A phenylalanine sat at one end of the site, closing an exposed strand of the target, a helix-turn-helix transcriptional regulator from Streptomyces. The starting design was a 77-residue minibinder. All structures and changes in binding described here were computed, not measured.

Target: MTDDLQAALRLEVRACLKVAGLSQAEAAQTLGISTKHMSQMLTGRAPMSIAWADRITRLTGRELLIASRFGPEAPA

Starting design: DREFARTLEVDGNVELVGAYPSPDELREFVDQFRPVADDGPYPYSIFHGGRLRRFSTARAALRALEELVRRAERRAA

The two are predicted to dock like this:
């Protein structure tokens, strides 16, 4: 996953939490992770996987949608 | 009232990201995707509903997105 996708996921997730009025601590507690880990994902200090972004956005009653192109690059 | 859709171009990989609550927002999101879908033959991936799906063309991905919109509109009806 690219840095730009992670940045986009962080922005969307933070917006969802803000609109829903759900704190980082509440989201972390519900998902069974530390508030530190949640904060690190939201600030970019830890990676935000698509799976984590999906779980967080679902807490706010929304459905995550990502549409992306794959370039010709191989994993390395 | 926040911006619904984001378009990112990083090494040709990311076109659209959004979290939608309504059919109108989803349709606007898909409409922003449509011009990009006409540009090329690159494979696309769509993540939605906890599933990742891959398509061999942008047009196939666009059709899948339009189906998601139709389903959301029916749920809201």
């Amino acid at each position: 996953m690219t840095d730009d996708l992670q940045a986009a996921l962080r922005l969307e997730v933070r917006a969802c939490l803000k609109v829903a009025g759900l704190s980082q601590a509440e989201a972390a507690q519900t998902l069974g992770i530390s508030t530190k880990h949640m904060s690190q994902m939201l600030t970019g200090r830890a990676p935000m996987s698509i799976a984590w972004a999906d779980r967080i956005t679902r807490l706010t009653g929304r459905e995550l949608l990502i549409a992306s192109r794959f370039g010709p690059e191989a994993p390395a | 009232d926040r911006e619904f859709a984001r378009t990112l171009e990083v090494d040709g990989n990311v076109e659209l990201v959004g979290a939608y609550p309504s059919p109108d927002e989803l349709r606007e999101f898909v409409d922003q995707f449509r011009p990009v879908a006409d540009d090329g033959p690159y494979p696309y991936s769509i993540f939605h509903g906890g599933r990742l799906r891959r398509f061999s063309t942008a047009r196939a991905a666009l059709r899948a997105l339009e189906e998601l919109v139709r389903r959301a509109e029916r749920r809201a009806a």

That strand ran from E63 to F70, and the binder's second and third strands both made backbone hydrogen bonds to it. Each round mutated the reference, meaning the best design so far, and was judged against it.

The first round tried Y44D, in the binder's third strand, where the tyrosine lay against target R69. By the model's reckoning, the variant was about as good a binder as the reference. The aspartate touched target F70 instead, and the pose shifted. Binder L16 met the target's first helix but lost its backbone bond to target A67, and binder R6 lost its salt bridge to target E12. Gains and losses may have cancelled, and the reference stayed.

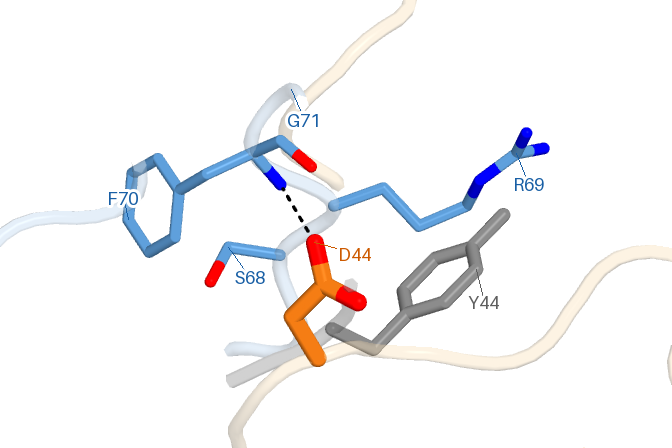
Y44D near target R69 and F70, with the old side chain gray, the new one orange and target residues blue. In every panel, a dashed line is a polar contact in that particular model; the description keeps to bonds found in a majority of the models.

Next came G18L/Y44E, replacing that tyrosine and a second-strand glycine whose backbone paired with target L65. With these, the binder appeared in the model to bind less tightly, and no reliable pose emerged. Leucine may have crowded the paired strands, but the two mutations could not be separated.

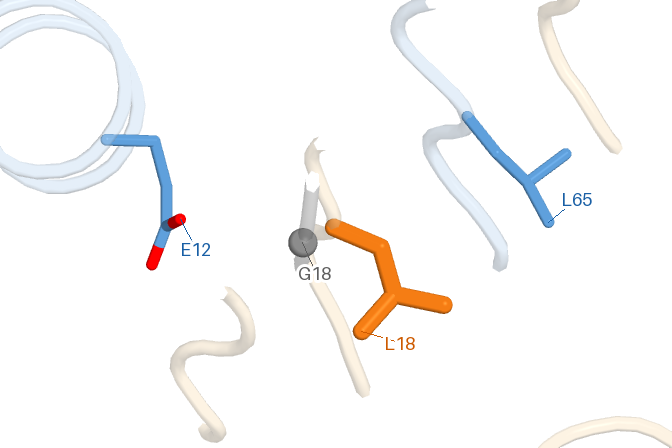
G18L with target E12 and L65.

In A19G/G50A, the second-strand alanine had rested on target T57 and R62, hydrogen bonding to R62, while the loop glycine only grazed target D54 and R58. Taking on both brought a large predicted loss of binding. The complex could not be placed with confidence. Removing a packed methyl group or stiffening a glycine turn could each have been responsible.

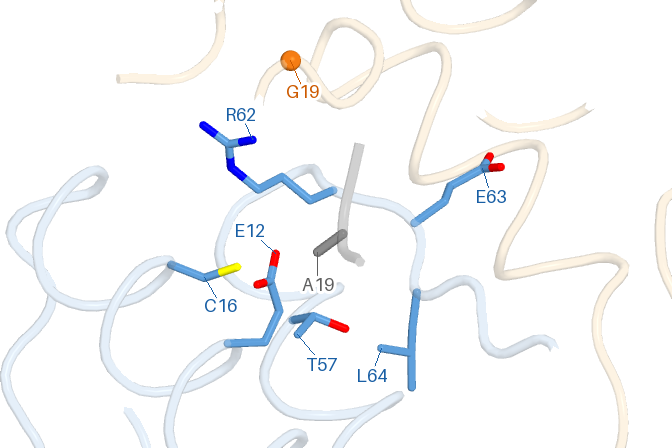
A19G laid onto the reference pose, near target T57 and R62.

L16E changed a second-strand residue that shared a backbone hydrogen bond with target A67. The model made this variant a far weaker binder, with no dependable pose. Glutamate is charged and a poorer strand former than leucine, so it may have unsettled the pairing.

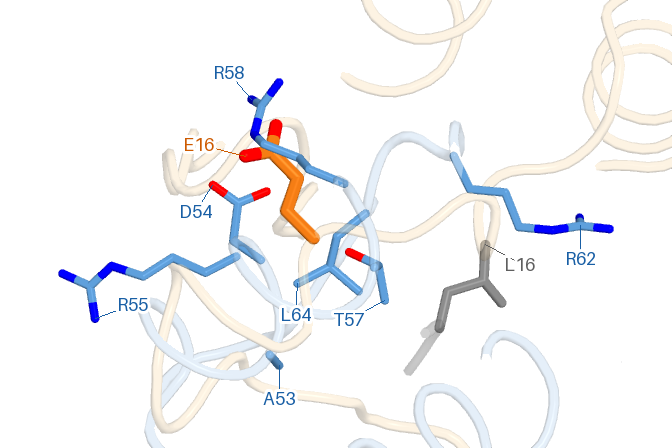
L16E laid onto the reference pose, with target D54, T57 and R58.

Y42F/L65V altered a loop tyrosine that brushed target R69 and F70, and a second-helix leucine that lay against the target's own L65. The binder was predicted to hold much less tightly, and its position was uncertain. Shortening the leucine may have loosened a hydrophobic contact, though the missing hydroxyl could also have mattered.

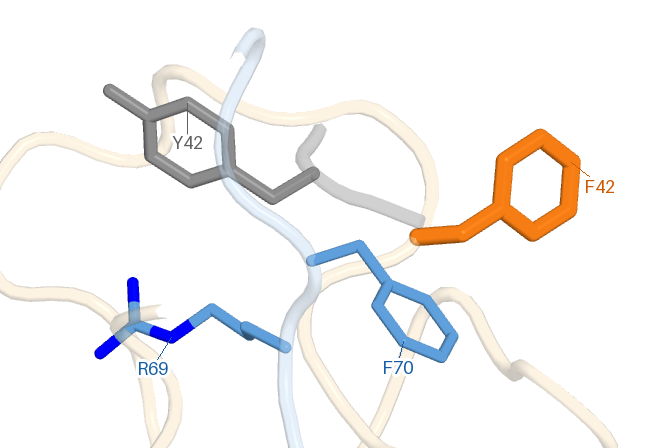
Y42F laid onto the reference pose, beside target R69 and F70.

I46P replaced a third-strand isoleucine in slight contact with target L65, I66 and A67. The computed result was a large loss of binding, without a trustworthy pose. Proline lacks an amide hydrogen and restricts the backbone, so it probably disrupted the strand.

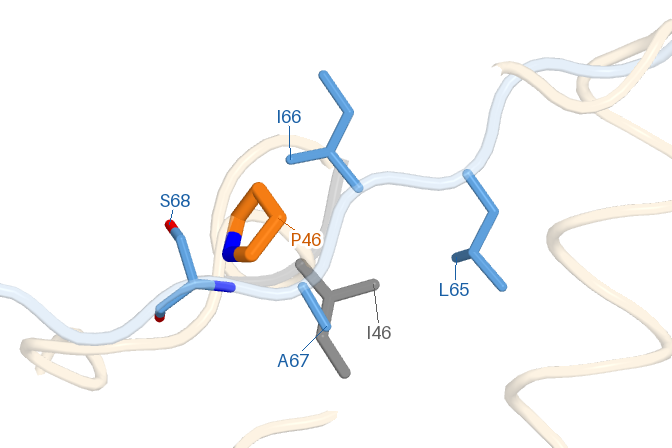
I46P laid onto the reference pose, along target L65 to S68.

Y20K/Y44F changed two tyrosines. Binder Y20 paired with the backbone of target E63, made a further hydrogen bond to it and covered target L65, while Y44 lay on R69. By the model's reckoning, the variant was far weaker, and no pose was convincing. Lysine might complement E63 in charge but would offer L65 no ring. Its share of the loss was not isolated.

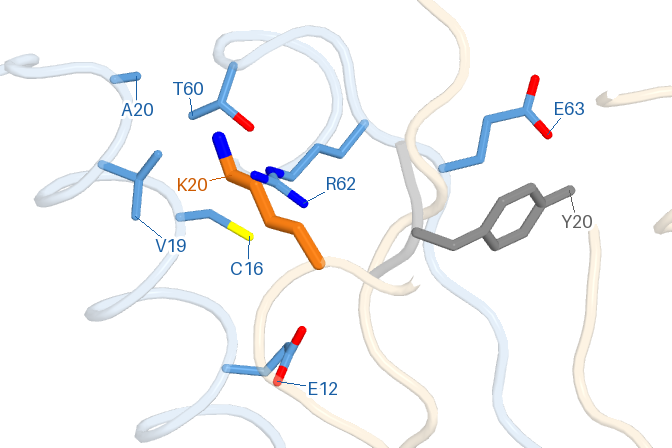
Y20K laid onto the reference pose, near target R62 and E63.

I46L/R54A returned to the isoleucine skimming target L65 to A67, and replaced a fourth-strand arginine at the fringe of target F70. With these, the binder appeared in the model to bind far more tightly, and it became the reference. Binder L46 settled onto target L65 and A67, while A54 had no lasting contact. Binder G12 and E15 gained hydrogen bonds to target G71 and S68, and binder E25 formed a salt bridge with target R62. Leucine, branching farther from the backbone, plausibly fitted the hydrophobic patch better, although removing the arginine may have contributed.

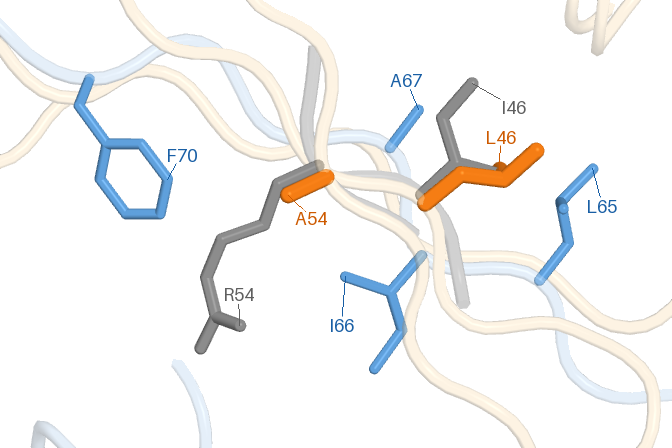
I46L/R54A with target L65, I66, A67 and F70.

E15D/L46Y shortened the second-strand glutamate bonded to target S68 and enlarged the leucine resting on target L65 and A67. The pair brought a large predicted loss of binding and left the pose unresolved. Aspartate may have fallen short of the serine, or tyrosine may have overfilled the patch.

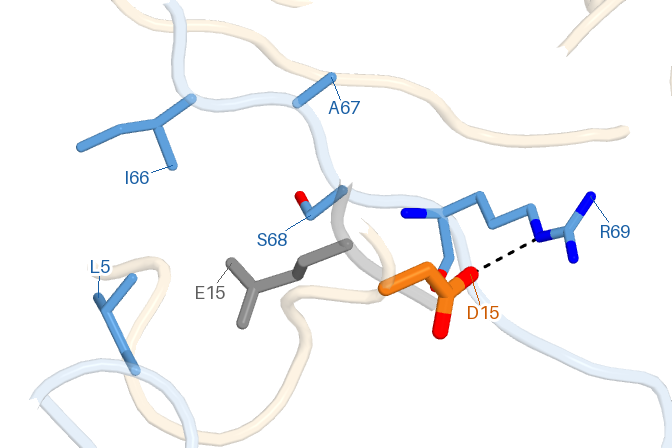
E15D with target I66, A67 and S68.

G18L/H48T changed the glycine paired with target L65 and a third-strand histidine that hydrogen bonded to target E63 and touched L65. The model rated this a much weaker binder and found no reliable pose. Both variants carrying G18L had now lost ground, consistent with little room there, but threonine might also have missed the histidine's contacts.

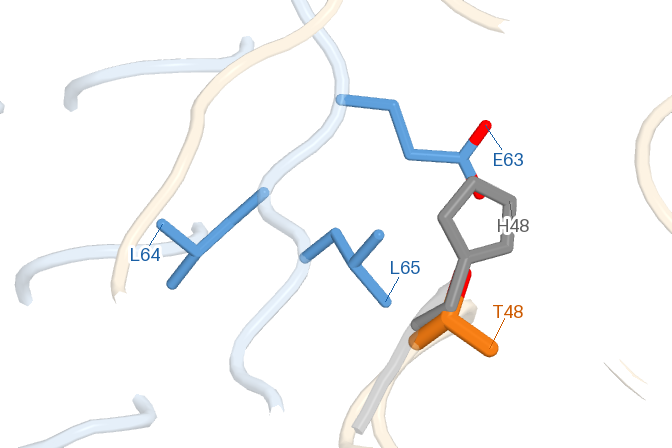
H48T beside target E63, L64 and L65.

P43F/G49F put rings into two loops. The proline had packed against target F70 and bonded to its backbone, and the glycine lay just within reach of target R58 and L64. The binder was predicted to bind far less tightly, with no settled pose. A turn needing glycine's flexibility was one possible explanation.

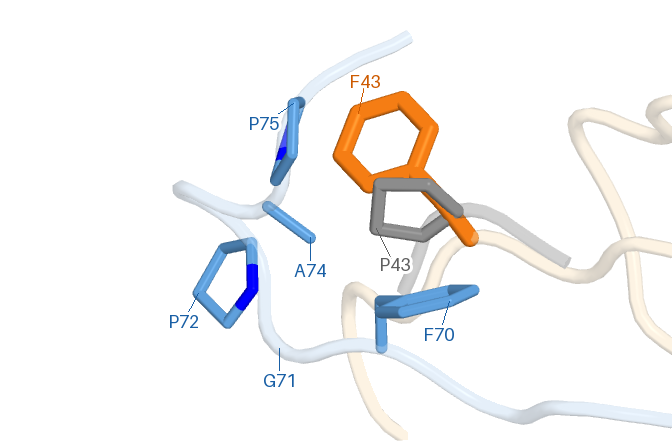
P43F near target F70, G71 and P72.

E15F replaced the glutamate that touched and hydrogen bonded to target S68. The result was a predicted improvement in binding, and the mutation was carried forward. The ring lay across target S68 and F70. Binder L8 and V10 gained contacts with target D4 and T2, while binder Y42 left F70. Burying aromatic surface apparently outweighed the lost hydrogen bond.

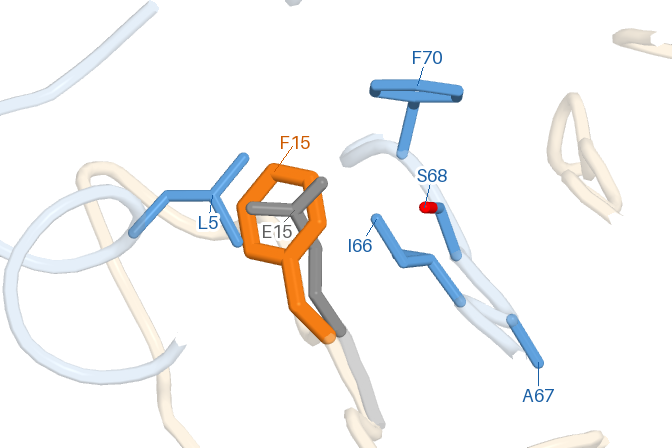
E15F with target L5, S68 and F70.

L16V/P21A changed the leucine paired with target A67 and a loop proline resting on target R62. By the model's reckoning, the variant was a far stronger binder, and it became the reference. Both new residues kept those contacts. Binder F15 now reached target L5, and the backbone of binder G49 took over from H48 in hydrogen bonding to target E63. Valine favors strands and alanine may have relaxed the loop, but neither could be credited alone.

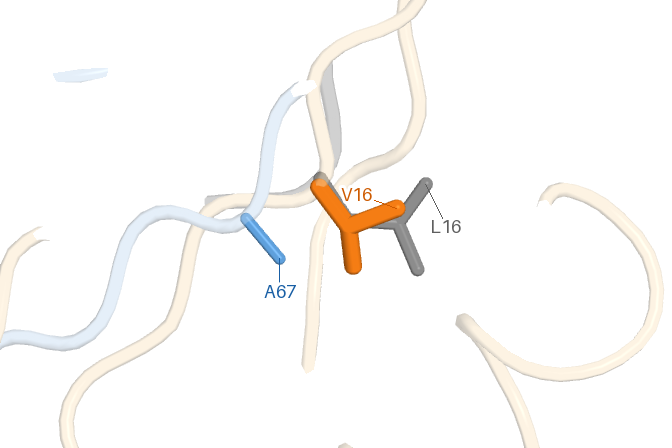
L16V opposite target A67.

P43F was then tried alone, at the proline that bonded to and leaned on target F70. In the model, the binder appeared to bind about as tightly, so the reference stayed. Phenylalanine preserved both contacts, and binder V36 gained a hydrogen bond to target R69. This tolerance pointed to G49F in the earlier pair, though the background had since changed.

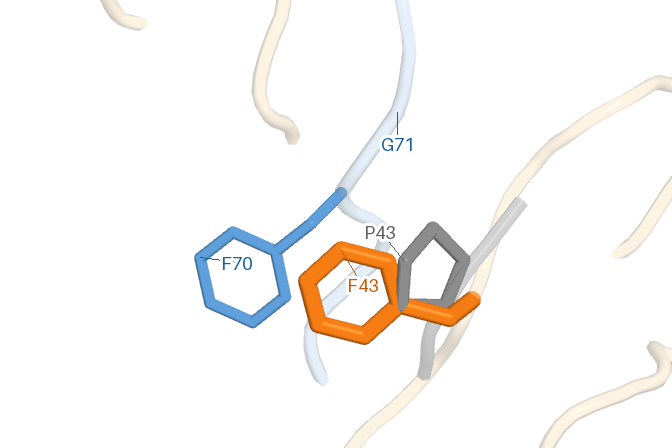
P43F beside target F70 and G71.

L8M changed a first-strand leucine lying on target D4 and A8. The result was a predicted loss of binding. Methionine kept both contacts and added target L5, which binder F15 no longer touched. The longer side chain may have displaced the ring.

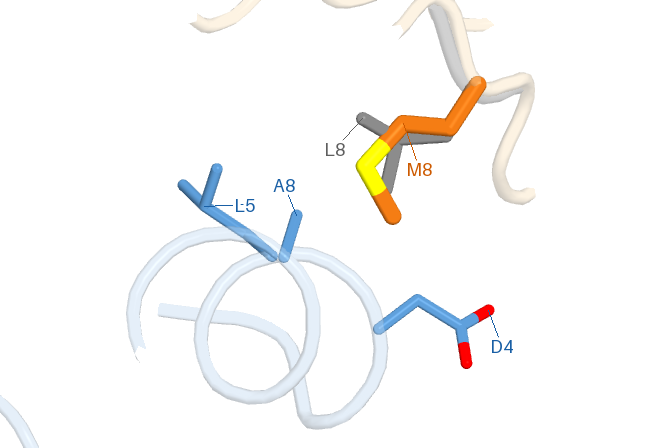
L8M against target D4, L5 and A8.

Y44E was tried alone, replacing the tyrosine on target R69. The model made it a far weaker binder. Glutamate still touched R69 but formed no salt bridge. Binder S45 gained a hydrogen bond to target S68, while binder P43 lost its packing on target F70 and the two L65 residues separated. The ring may have steadied this pose. Y44D had been tolerated, but in an earlier design that shifted position.

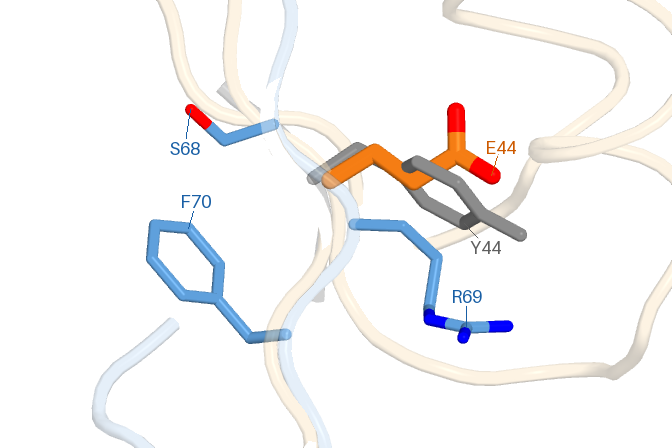
Y44E with target S68, R69 and F70.

The best design overall carried E15F/L16V/P21A/I46L/R54A. It was predicted to bind far better than the start, with a confidently modelled interface.

Final design: DREFARTLEVDGNVFVVGAYASPDELREFVDQFRPVADDGPYPYSLFHGGRLRAFSTARAALRALEELVRRAERRAA

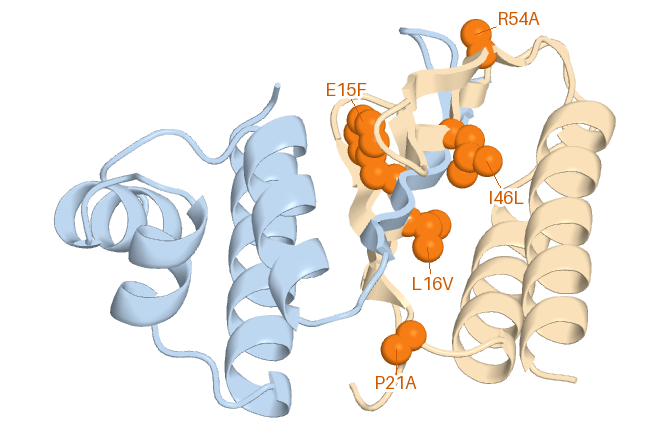
The whole final complex, with the target pale blue, the binder pale orange and the changed side chains as orange spheres.

The predictions favored a binder that paired with the target's E63 to F70 strand from both sides, through binder positions 14, 16, 18 and 20 and positions 43, 45 and 47, and covered it with well-fitted hydrophobic side chains. These included a ring at 15 over target L5, S68 and F70, tyrosine at 44 on target R69, and leucine rather than methionine at 8. Leucine at 46, over target L65 and A67, and valine at 16 were also favored, though each arrived with a partner mutation. Binder F47 lay on target I50, L64 and I66 but was never varied. At the charged end, binder E25 met target R62, while Y20 and H48 covered target E63 and L65.

The predictions argued most clearly against proline at 46, glutamate at 16 and, in the final pose, glutamate at 44. Less certainly, since the evidence came from paired mutations, they argued against enlarging binder G18, G49 or G50, putting tyrosine at 46, or trimming binder A19 or L65.